Mutating a minibinder against protein-L-isoaspartate O-methyltransferase

A binder at this site has to cover hydrophobic side chains while satisfying the polar groups scattered among them. The target is protein-L-isoaspartate O-methyltransferase from Pseudomonadota, and the surface spans a helix, strands and loops, mixing isoleucine and leucine with tyrosine hydroxyls, asparagine amides and a glutamate.

Target sequence: MIESQLRPNNIIDENLIAAFEKVEQEDFLPVSLQNLSYIDDHIKFSKSSFILKPLIFAKFLNIIKPELSDVILEIGSGGGYTTSVLANLVNSVYSIEQDKDIYDLTIKNIKKNKRTNVNVLFSNYRQLNILELKFNKIIINGTVNADPLNLLDKLNVNGKLICILKEESSSNIYLFNKKKNGYEKLKIMNASSPILINYIDKEEFNF

Starting minibinder, 80 residues: GIRRAIELTRELLELVDSTEDITAADIVGNDAFQRLQKFTMENEAVRHFITRILTGSPKTREGYRRQLEELLEELEAEAS

In silico complex, binder last:
């Protein structure tokens, strides 16, 4: 299904296409939402949660270029679809979800595939402290409204992070490159999603 | 299966009891912990334990020991 969207959007990497071909999004949605598979929009899951549309995730992968040796951190498990695509491409995936209902859905959906290279953790995105782990690549499945410093600290030197970054008047996919001291960021293309990590609001975040 | 997870949990208990000034790094770097991670998608008790260690919940020998003992109890109950 997603395959018909990949090549027209200049996503022609055969490894990526093969990884998507092995996984169907409808298998990772609750029955009430399965008719929304591959729509050209994000799937609203609850008042305060969403699932990123597959084409944006595919663009993330085409830009960040996962490798078989990668240890990847995924922020926002989205019910397990994106996690399962990643698991086909990399050495191991650590997927973090802070919404309990999406976390439970993710566990249910991935459990039947008995994958041994996936860990799904229920934890807060802003206060995430994954001890003793560093990652080759980090994928944030949504929008941040400031540079994600807490997550950039979890990258190996020369590691990469991809997300949508919302600025005052714009919203774009950004690729961050970890340096020995600090990082660089590169604006890639226009894109939007609901905010996944709100770095600006403290205790008064209400969606 | 579950018997293997029990064995790995006991190995981690031995690590905790035998290591002076045990840290999260000692646990996460241990082969038994890495092998135990393979059960996270199939076993809820293992998943919760792995999550607590990786997110730094316990920071003391007694905390690590308590988490491992609770995991062992859950696994043994499932095996019986």
């Amino acid at each position: 299904m997603i395959e018909s969207q990949l090549r027209p959007n200049n996503i022609i990497d055969e490894n990526l296409i093969a990884a998507f071909e092995k996984v169907e999004q409808e298998d990772f949605l609750p029955v009430s939402l399965q008719n929304l598979s591959y729509i050209d929009d994000h799937i609203k899951f609850s008042k305060s949660s969403f699932i990123l549309k597959p084409l944006i995730f595919a663009k993330f992968l085409n830009i960040i270029k996962p490798e078989l040796s990668d240890v990847i951190l995924e922020i926002g498990s989205g019910g397990g679809y994106t996690t399962s695509v990643l698991a086909n491409l990399v050495n191991s995936v650590y997927s973090i979800e802070q919404d309990k209902d999406i976390y439970d859905l993710t566990i249910k959906n991935i459990k039947k595939n008995k994958r041994t290279n996936v860990n799904v953790l229920f934890s807060n995105y802003r206060q995430l402290n994954i001890l003793e782990l560093k990652f080759n690549k980090i994928i944030i499945n949504g929008t941040v409204n400031a540079d994600p410093l807490n997550l950039l600290d979890k990258l190996n030197v020369n590691g990469k992070l991809i997300c949508i970054l919302k600025e005052e008047s714009s919203s774009n996919i950004y690729l961050f490159n970890k340096k020995k001291n600090g990082y660089e960021k590169l604006k890639i293309m226009n894109a939007s999603s609901p905010i996944l990590i709100n770095y600006i609001d403290k205790e008064e975040f209400n969606f | 299966g579950i018997r293997r997870a029990i064995e790995l949990t006991r190995e981690l208990l031995e690590l905790v009891d035998s290591t002076e000034d045990i840290t999260a790094a000692d646990i996460v770097g241990n082969d038994a912990f890495q092998r135990l991670q393979k059960f996270t998608m199939e076993n809820e008790a293992v998943r919760h334990f792995i999550t607590r260690i990786l997110t730094g919940s316990p920071k003391t020998r007694e905390g690590y020991r308590r988490q491992l003992e609770e995991l062992l109890e859950e696994l043994e109950a499932e095996a019986s």

None of these binders has been made or assayed, so every structure and binding effect is a prediction.

At the start, binder helix 3 makes hydrogen bonds from Gln37 to target Tyr94 and from Thr40 to target Asn119, with Lys38 against target Thr116 and Met41 on a hydrophobic patch. From helix 4, Arg47 reaches target Tyr103 and Ile107, while Thr51 and Leu54 meet target Leu121. Val28 in helix 2 rests on target Glu132. Each design mutates the template, meaning the best binder so far.

Met41Ile, in helix 3, is predicted to be beneficial. The methionine lies across target Ile107, Ile110, Val118 and Val120, whereas isoleucine sits against Ile110 and Lys111, and binder Gln37 gains a hydrogen bond to target Asn119. A shorter, less flexible hydrophobic side chain may let the helix settle more favorably. This design becomes the template.

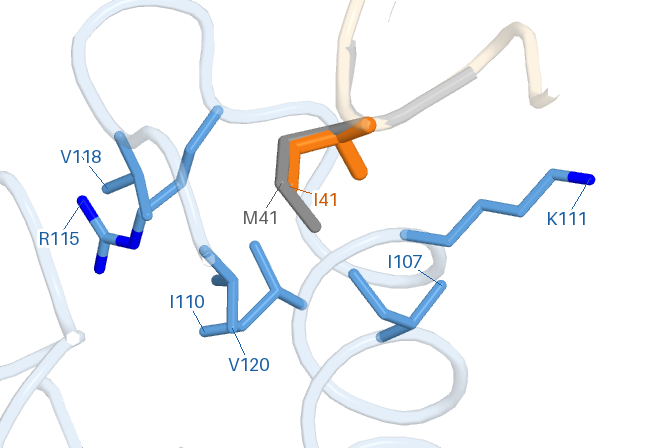
Met41Ile, with the old side chain in gray, the new one in orange, and target residues including Ile107, Ile110 and Lys111 in blue. In every panel, a dashed line is a polar contact in that particular model; only those that persist from model to model count as bonds in the text.

Arg4Glu + Gln37Ala + Thr51Asn ranks far worse, and no reliable binding pose emerges. In the template, Arg4 in helix 1 has no lasting contact, Gln37 hydrogen-bonds to target Tyr94 and Asn119, and Thr51 grazes target Leu121. Losing the glutamine amide is a plausible cause, but the three effects cannot be separated.

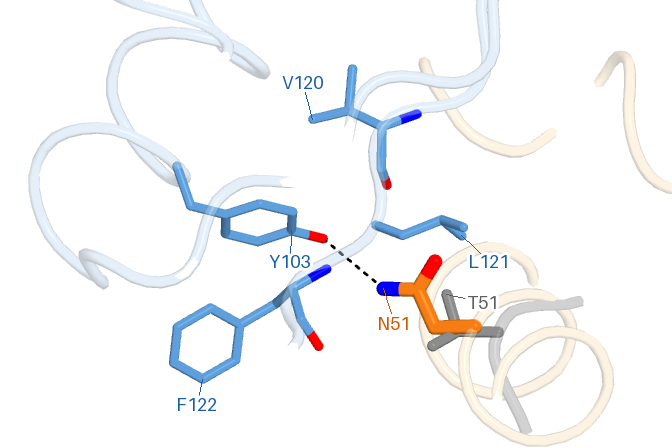
Thr51Asn beside target Tyr103, Val120, Leu121 and Phe122.

With Thr55Ser, predicted binding is greatly reduced. Thr55 in helix 4 only brushes target Asn129 and Leu131, yet the serine variant cannot be placed with confidence. Serine keeps the hydroxyl and gives up just a methyl group, and these light contacts do not explain so large an effect.

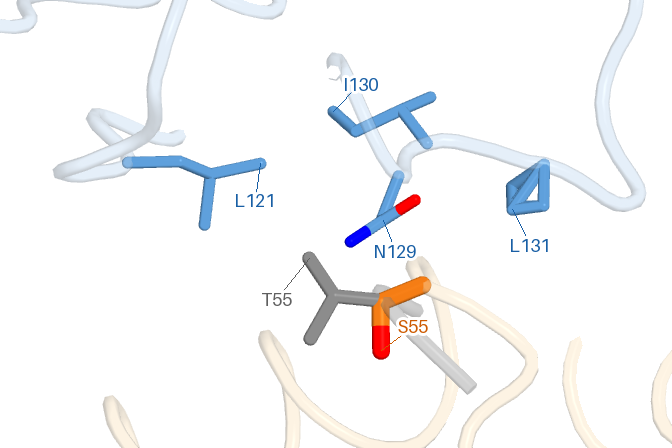
Thr55Ser with target Leu121, Asn129, Ile130 and Leu131.

Glu20Pro + Ala25Lys ranks better, and both mutations are carried forward. Binder position 20 lies in a loop and has no steady target contact before or after. Position 25 in helix 2 touches target Glu132 as either alanine or lysine. Lysine may complement that acid, although no salt bridge appears, and proline may stiffen the loop. Either could account for the gain.

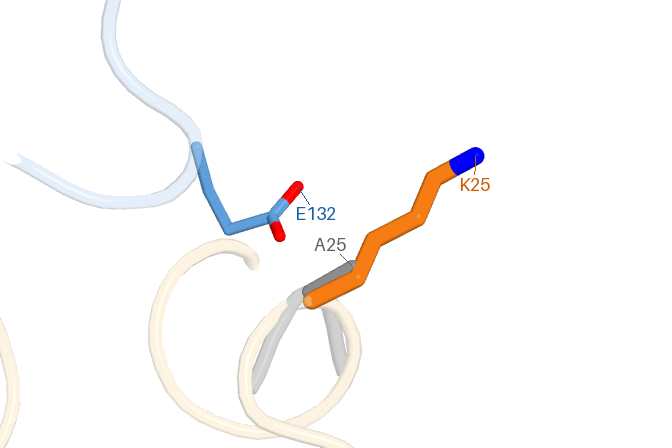
Ala25Lys next to target Glu132.

Leu54Met, in helix 4, is predicted to be deleterious. Like leucine, methionine contacts target Tyr94, Leu121 and Leu133 and makes a main-chain hydrogen bond with Leu131. Elsewhere, however, binder Thr40 loses its hydrogen bond to the backbone of target Val118. The branched leucine may seat the binder in a way that the longer, more mobile chain does not. The template keeps Leu54.

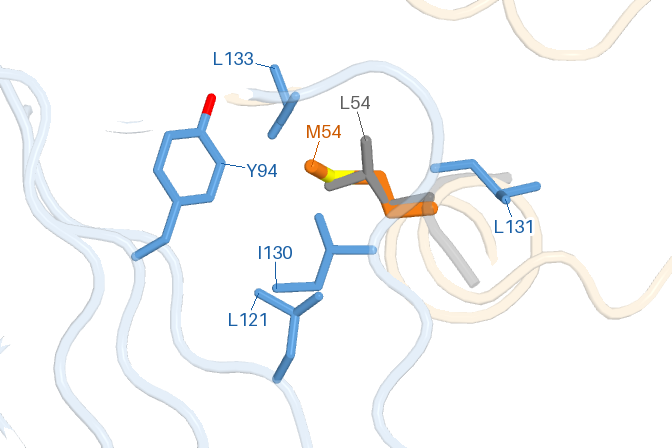
Leu54Met among target Tyr94, Leu121, Leu131 and Leu133.

Gln37Ala + Leu54Lys ranks far worse, and the binder adopts a different pose. Both positions leave their partners around target Tyr94. Ala37 now touches target Ser69, while Lys54 forms a salt bridge with target Asp70, a hydrogen bond to Ser69 and backbone hydrogen bonds to Asn136 and Asn156. Removing an amide while putting a charge on a hydrophobic patch probably disfavors the original site, and the new polar contacts do not compensate.

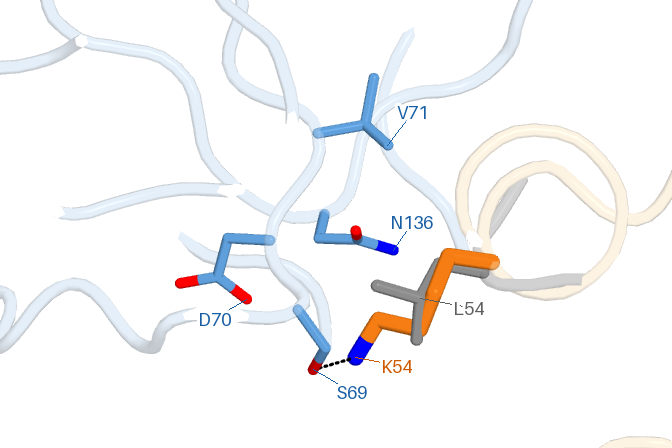
Leu54Lys with target Ser69, Asp70, Val71 and Asn136, the template laid onto this design's pose.

Arg47Lys is predicted to be strongly deleterious, leaving the binder without a dependable pose. The helix 4 arginine hydrogen-bonds to target Tyr103 and lies against Ile107. Lysine preserves the positive charge, which suggests that the reach or flat guanidinium group of arginine is what suits this spot.

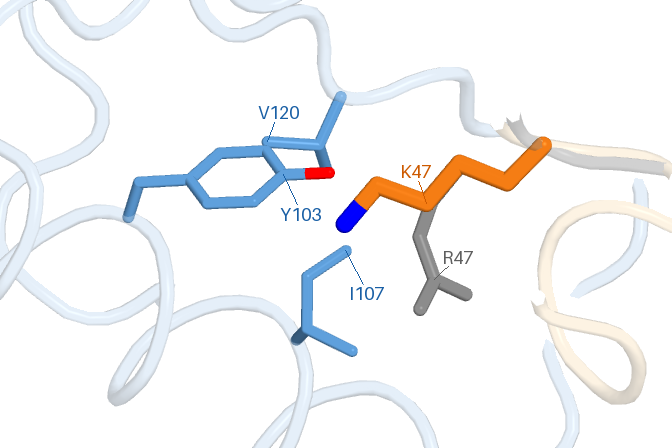
Arg47Lys laid onto the template's pose, near target Tyr103, Ile107 and Val120.

Thr51Gln improves predicted binding. Threonine at this helix 4 position only skims target Val120 and Leu121. Glutamine packs against Leu121 and Phe122 and hydrogen-bonds to the Phe122 backbone, so its extra length appears to bring a polar group within reach of the target strand. Gln51 joins the template.

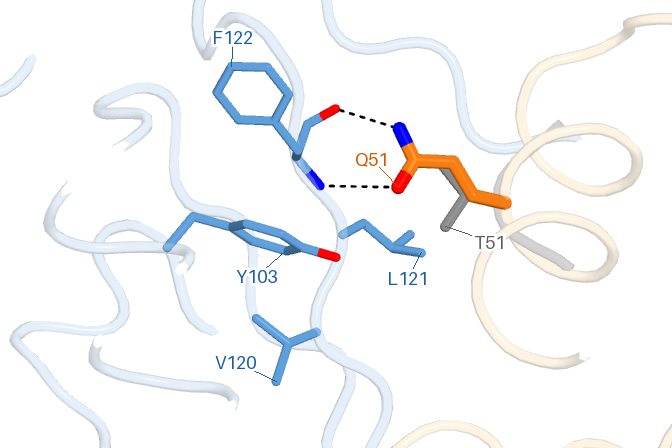
Thr51Gln facing target Val120, Leu121 and Phe122.

Ile50Ala + Gln51Glu ranks far worse. Glutamate retains the glutamine's contacts with target Leu121 and Phe122, hydrogen bond included, while alanine loses the faint touch of Ile50 on target Asn119. In helix 3, Gln37 stops packing against target Tyr94 and Thr40 loses its bond to the target Val118 backbone. The smaller residue may weaken support between the binder's helices, or the new charge may be costly to bury. This design cannot distinguish the two.

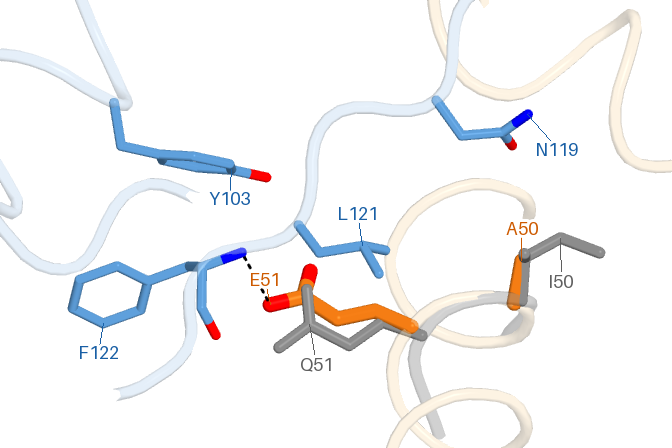
Ile50Ala + Gln51Glu with target Tyr103, Asn119, Leu121 and Phe122.

For Gln51Ser, predicted binding is reduced. Serine makes only glancing contact with target Leu121 and none with Phe122, and binder Gln37 no longer packs against target Tyr94. Like the original threonine, serine seems too short to reach the strand backbone, so polarity alone is not enough.

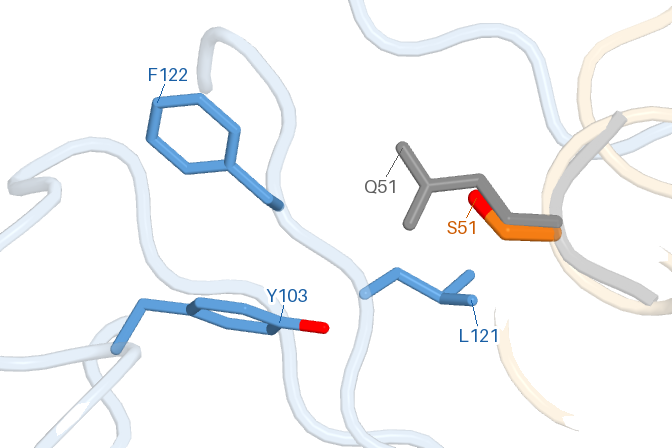
Gln51Ser near target Tyr103, Leu121 and Phe122.

Gly56Met, in the loop after helix 4, ranks worse. Glycine lightly touches target Leu131, whereas methionine finds no steady partner. Binder Leu54 loses its main-chain hydrogen bond with Leu131, and Ala24 replaces Lys25 against target Glu132. Glycine may permit a backbone shape that keeps this end of the helix aligned with the target loop.

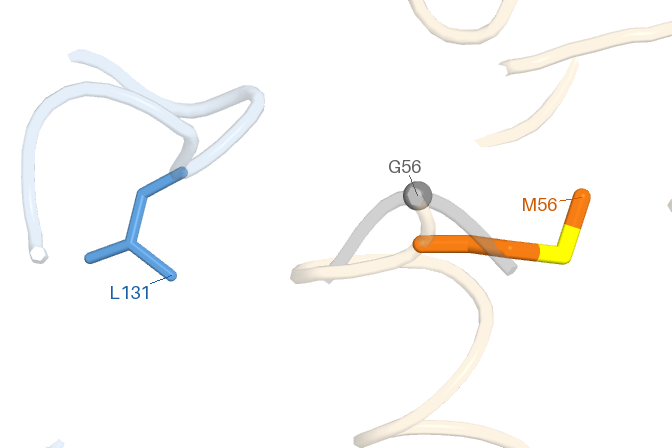
Gly56Met beside target Leu131.

Lys38Gly is predicted to be about neutral. The helix 3 lysine rests on target Thr116, and glycine leaves only marginal contact with Arg115 and Thr116. That packing apparently contributes little, since the whole side chain can go without a clear penalty. The template stays as it is, with Lys38.

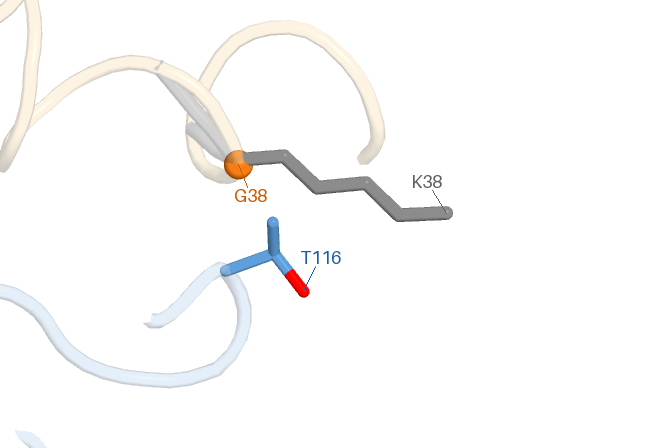
Lys38Gly next to target Thr116.

Gln51Phe sharply reduces predicted binding, and the complex has no well-defined pose. Phenylalanine is hydrophobic, like target Leu121 and Phe122, but its side chain cannot replace the glutamine's hydrogen bond to the Phe122 backbone. The rigid ring may also be too bulky for the space.

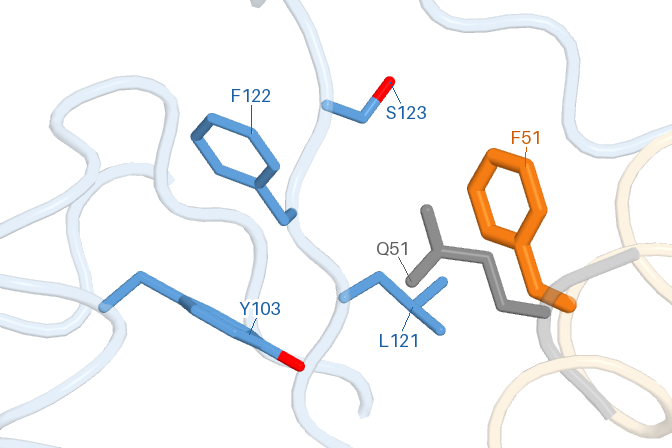
Gln51Phe with target Tyr103, Leu121, Phe122 and Ser123.

Ala24Tyr, in helix 2, ranks far worse. Alanine just reaches target Leu131 and Glu132, and with tyrosine the binder's placement becomes uncertain. A light contact need not mean spare room: the large ring may crowd the target loop or the binder's own helices.

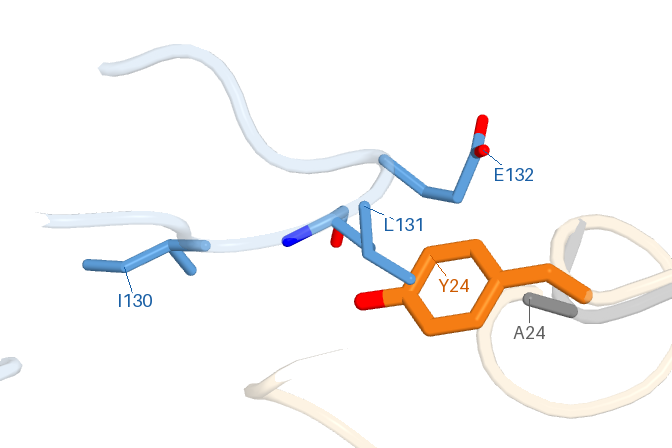
Ala24Tyr laid onto the template's pose, beside target Ile130, Leu131 and Glu132.

Gln37Pro + Lys38His is predicted to be highly deleterious and gives no trustworthy pose. It removes the amide that bonds to target Tyr94 and Asn119, along with the lysine on target Thr116. Proline also tends to break helices. Since binder position 38 tolerates glycine, proline is the likelier cause, though histidine is not tested alone.

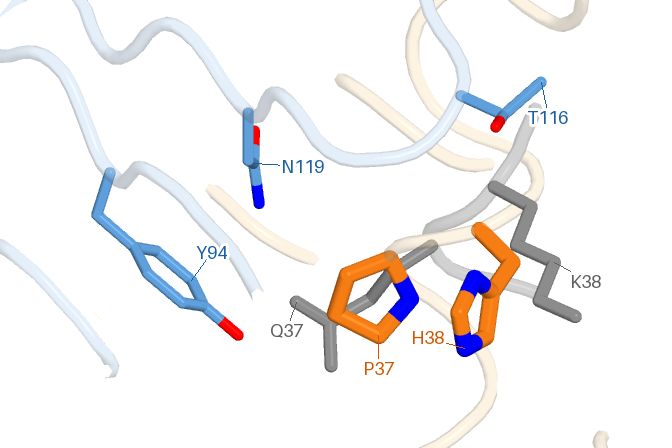
Gln37Pro + Lys38His with target Tyr94, Thr116 and Asn119.

With Asn30His + Ile50Val + Pro58Ala, predicted binding is improved, and all three mutations enter the template. Binder positions 30 and 58 lie in loops and make no persistent target contact in either form. Val50 in helix 4 grazes target Asn119 just as isoleucine does. The contacts do not explain the gain, and no single mutation can be credited.

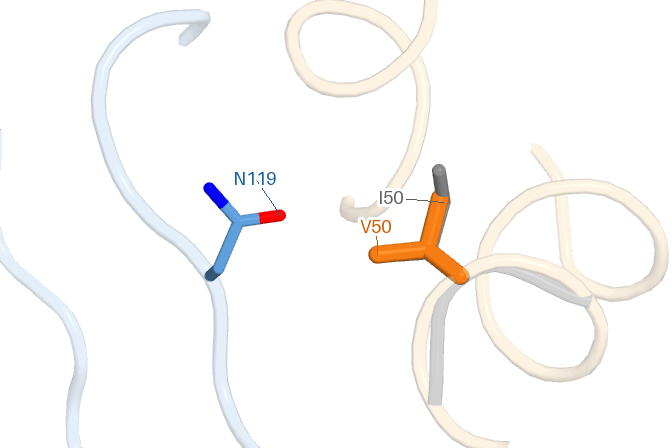
Ile50Val near target Asn119.

Val28Lys + Thr40Gln ranks far worse, with no reliable placement on the target. In the template, Val28 sits against target Glu132 and Leu133, and Thr40 hydrogen-bonds to target Asn119 and the Val118 backbone. Lysine could complement the glutamate but may suit the leucine poorly, while glutamine may overshoot bonds that fit a short hydroxyl side chain. Either or both could be responsible.

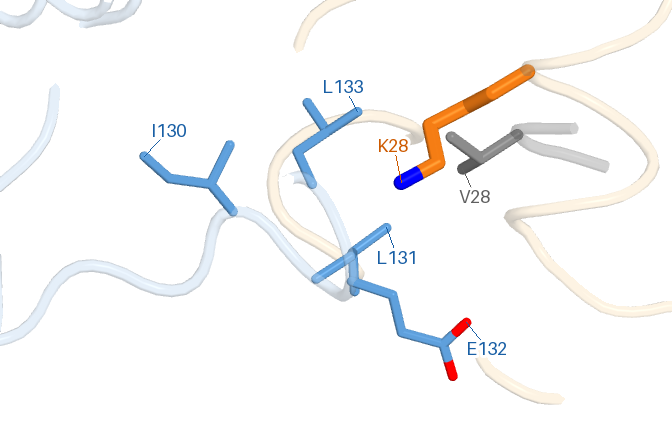
Val28Lys with target Ile130, Leu131, Glu132 and Leu133.

Lys25Pro + Gln37Arg + Leu54Met greatly reduces predicted binding and leaves the pose unresolved. The template residues meet target Glu132, Tyr94 and the Leu121 and Leu133 patch, respectively. Leu54Met alone ranks worse on an earlier template. Proline in helix 2 and a larger, charged residue at position 37 may add to that cost, but their shares are unknown.

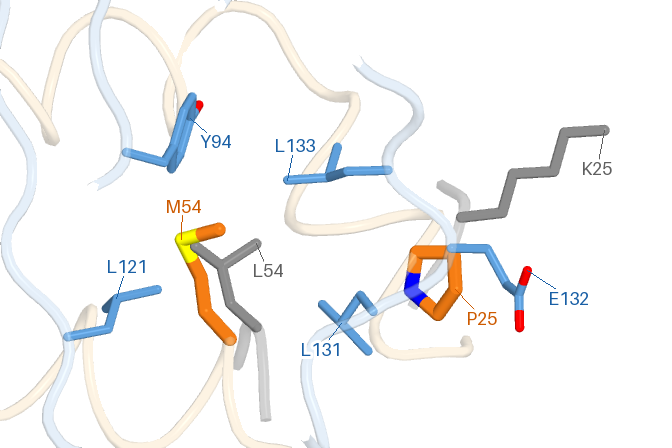
Lys25Pro + Leu54Met with target Tyr94, Leu121, Leu131, Glu132 and Leu133.

The best design overall carries Glu20Pro + Ala25Lys + Asn30His + Met41Ile + Ile50Val + Thr51Gln + Pro58Ala. It ranks far better than the starting binder, and its interface is predicted with confidence.

Final sequence: GIRRAIELTRELLELVDSTPDITAKDIVGHDAFQRLQKFTIENEAVRHFVQRILTGSAKTREGYRRQLEELLEELEAEAS

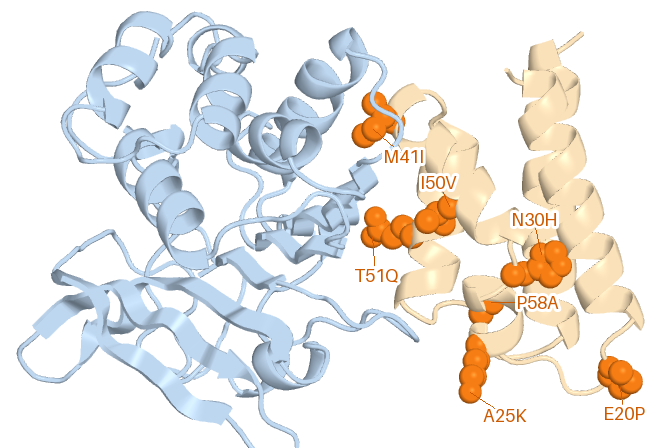
The whole final complex, with the target in pale blue, the binder in pale orange and side chains that differ from the start as orange spheres.

The predictions favor a binder that combines branched hydrophobic side chains with hydrogen bonds to the target's backbone. On helix 3, Ile41 covers target Ile110, Lys111 and Val118, the short hydroxyl side chain of Thr40 bonds to target Asn119 and the Val118 backbone, and Gln37 offers an amide to target Tyr94. The case for Gln37 and Thr40 rests on their contacts and on combined mutations only.

On helix 4, arginine is favored over lysine at position 47, against target Ile107. Position 51 does best with glutamine, which is long and polar enough to bond to the target Phe122 backbone. Position 54 favors leucine, which covers target Leu121 and Leu133 while its main chain bonds to Leu131. Threonine is preferred to serine at 55, where the final design makes a backbone hydrogen bond to target Asn129. From helix 2, Lys25 and Val28 rest against target Glu132, whereas Lys38 on helix 3 appears dispensable.

The predictions disfavor bulky residues at binder positions 24 and 56, and short or aromatic ones at 51. Combinations that put proline into helix 2 or 3, or charge at 28, 51 or 54, also rank poorly. Even conservative replacements at 47, 54 and 55 reduce predicted binding, which suggests that this surface selects for side-chain shape as well as chemical class.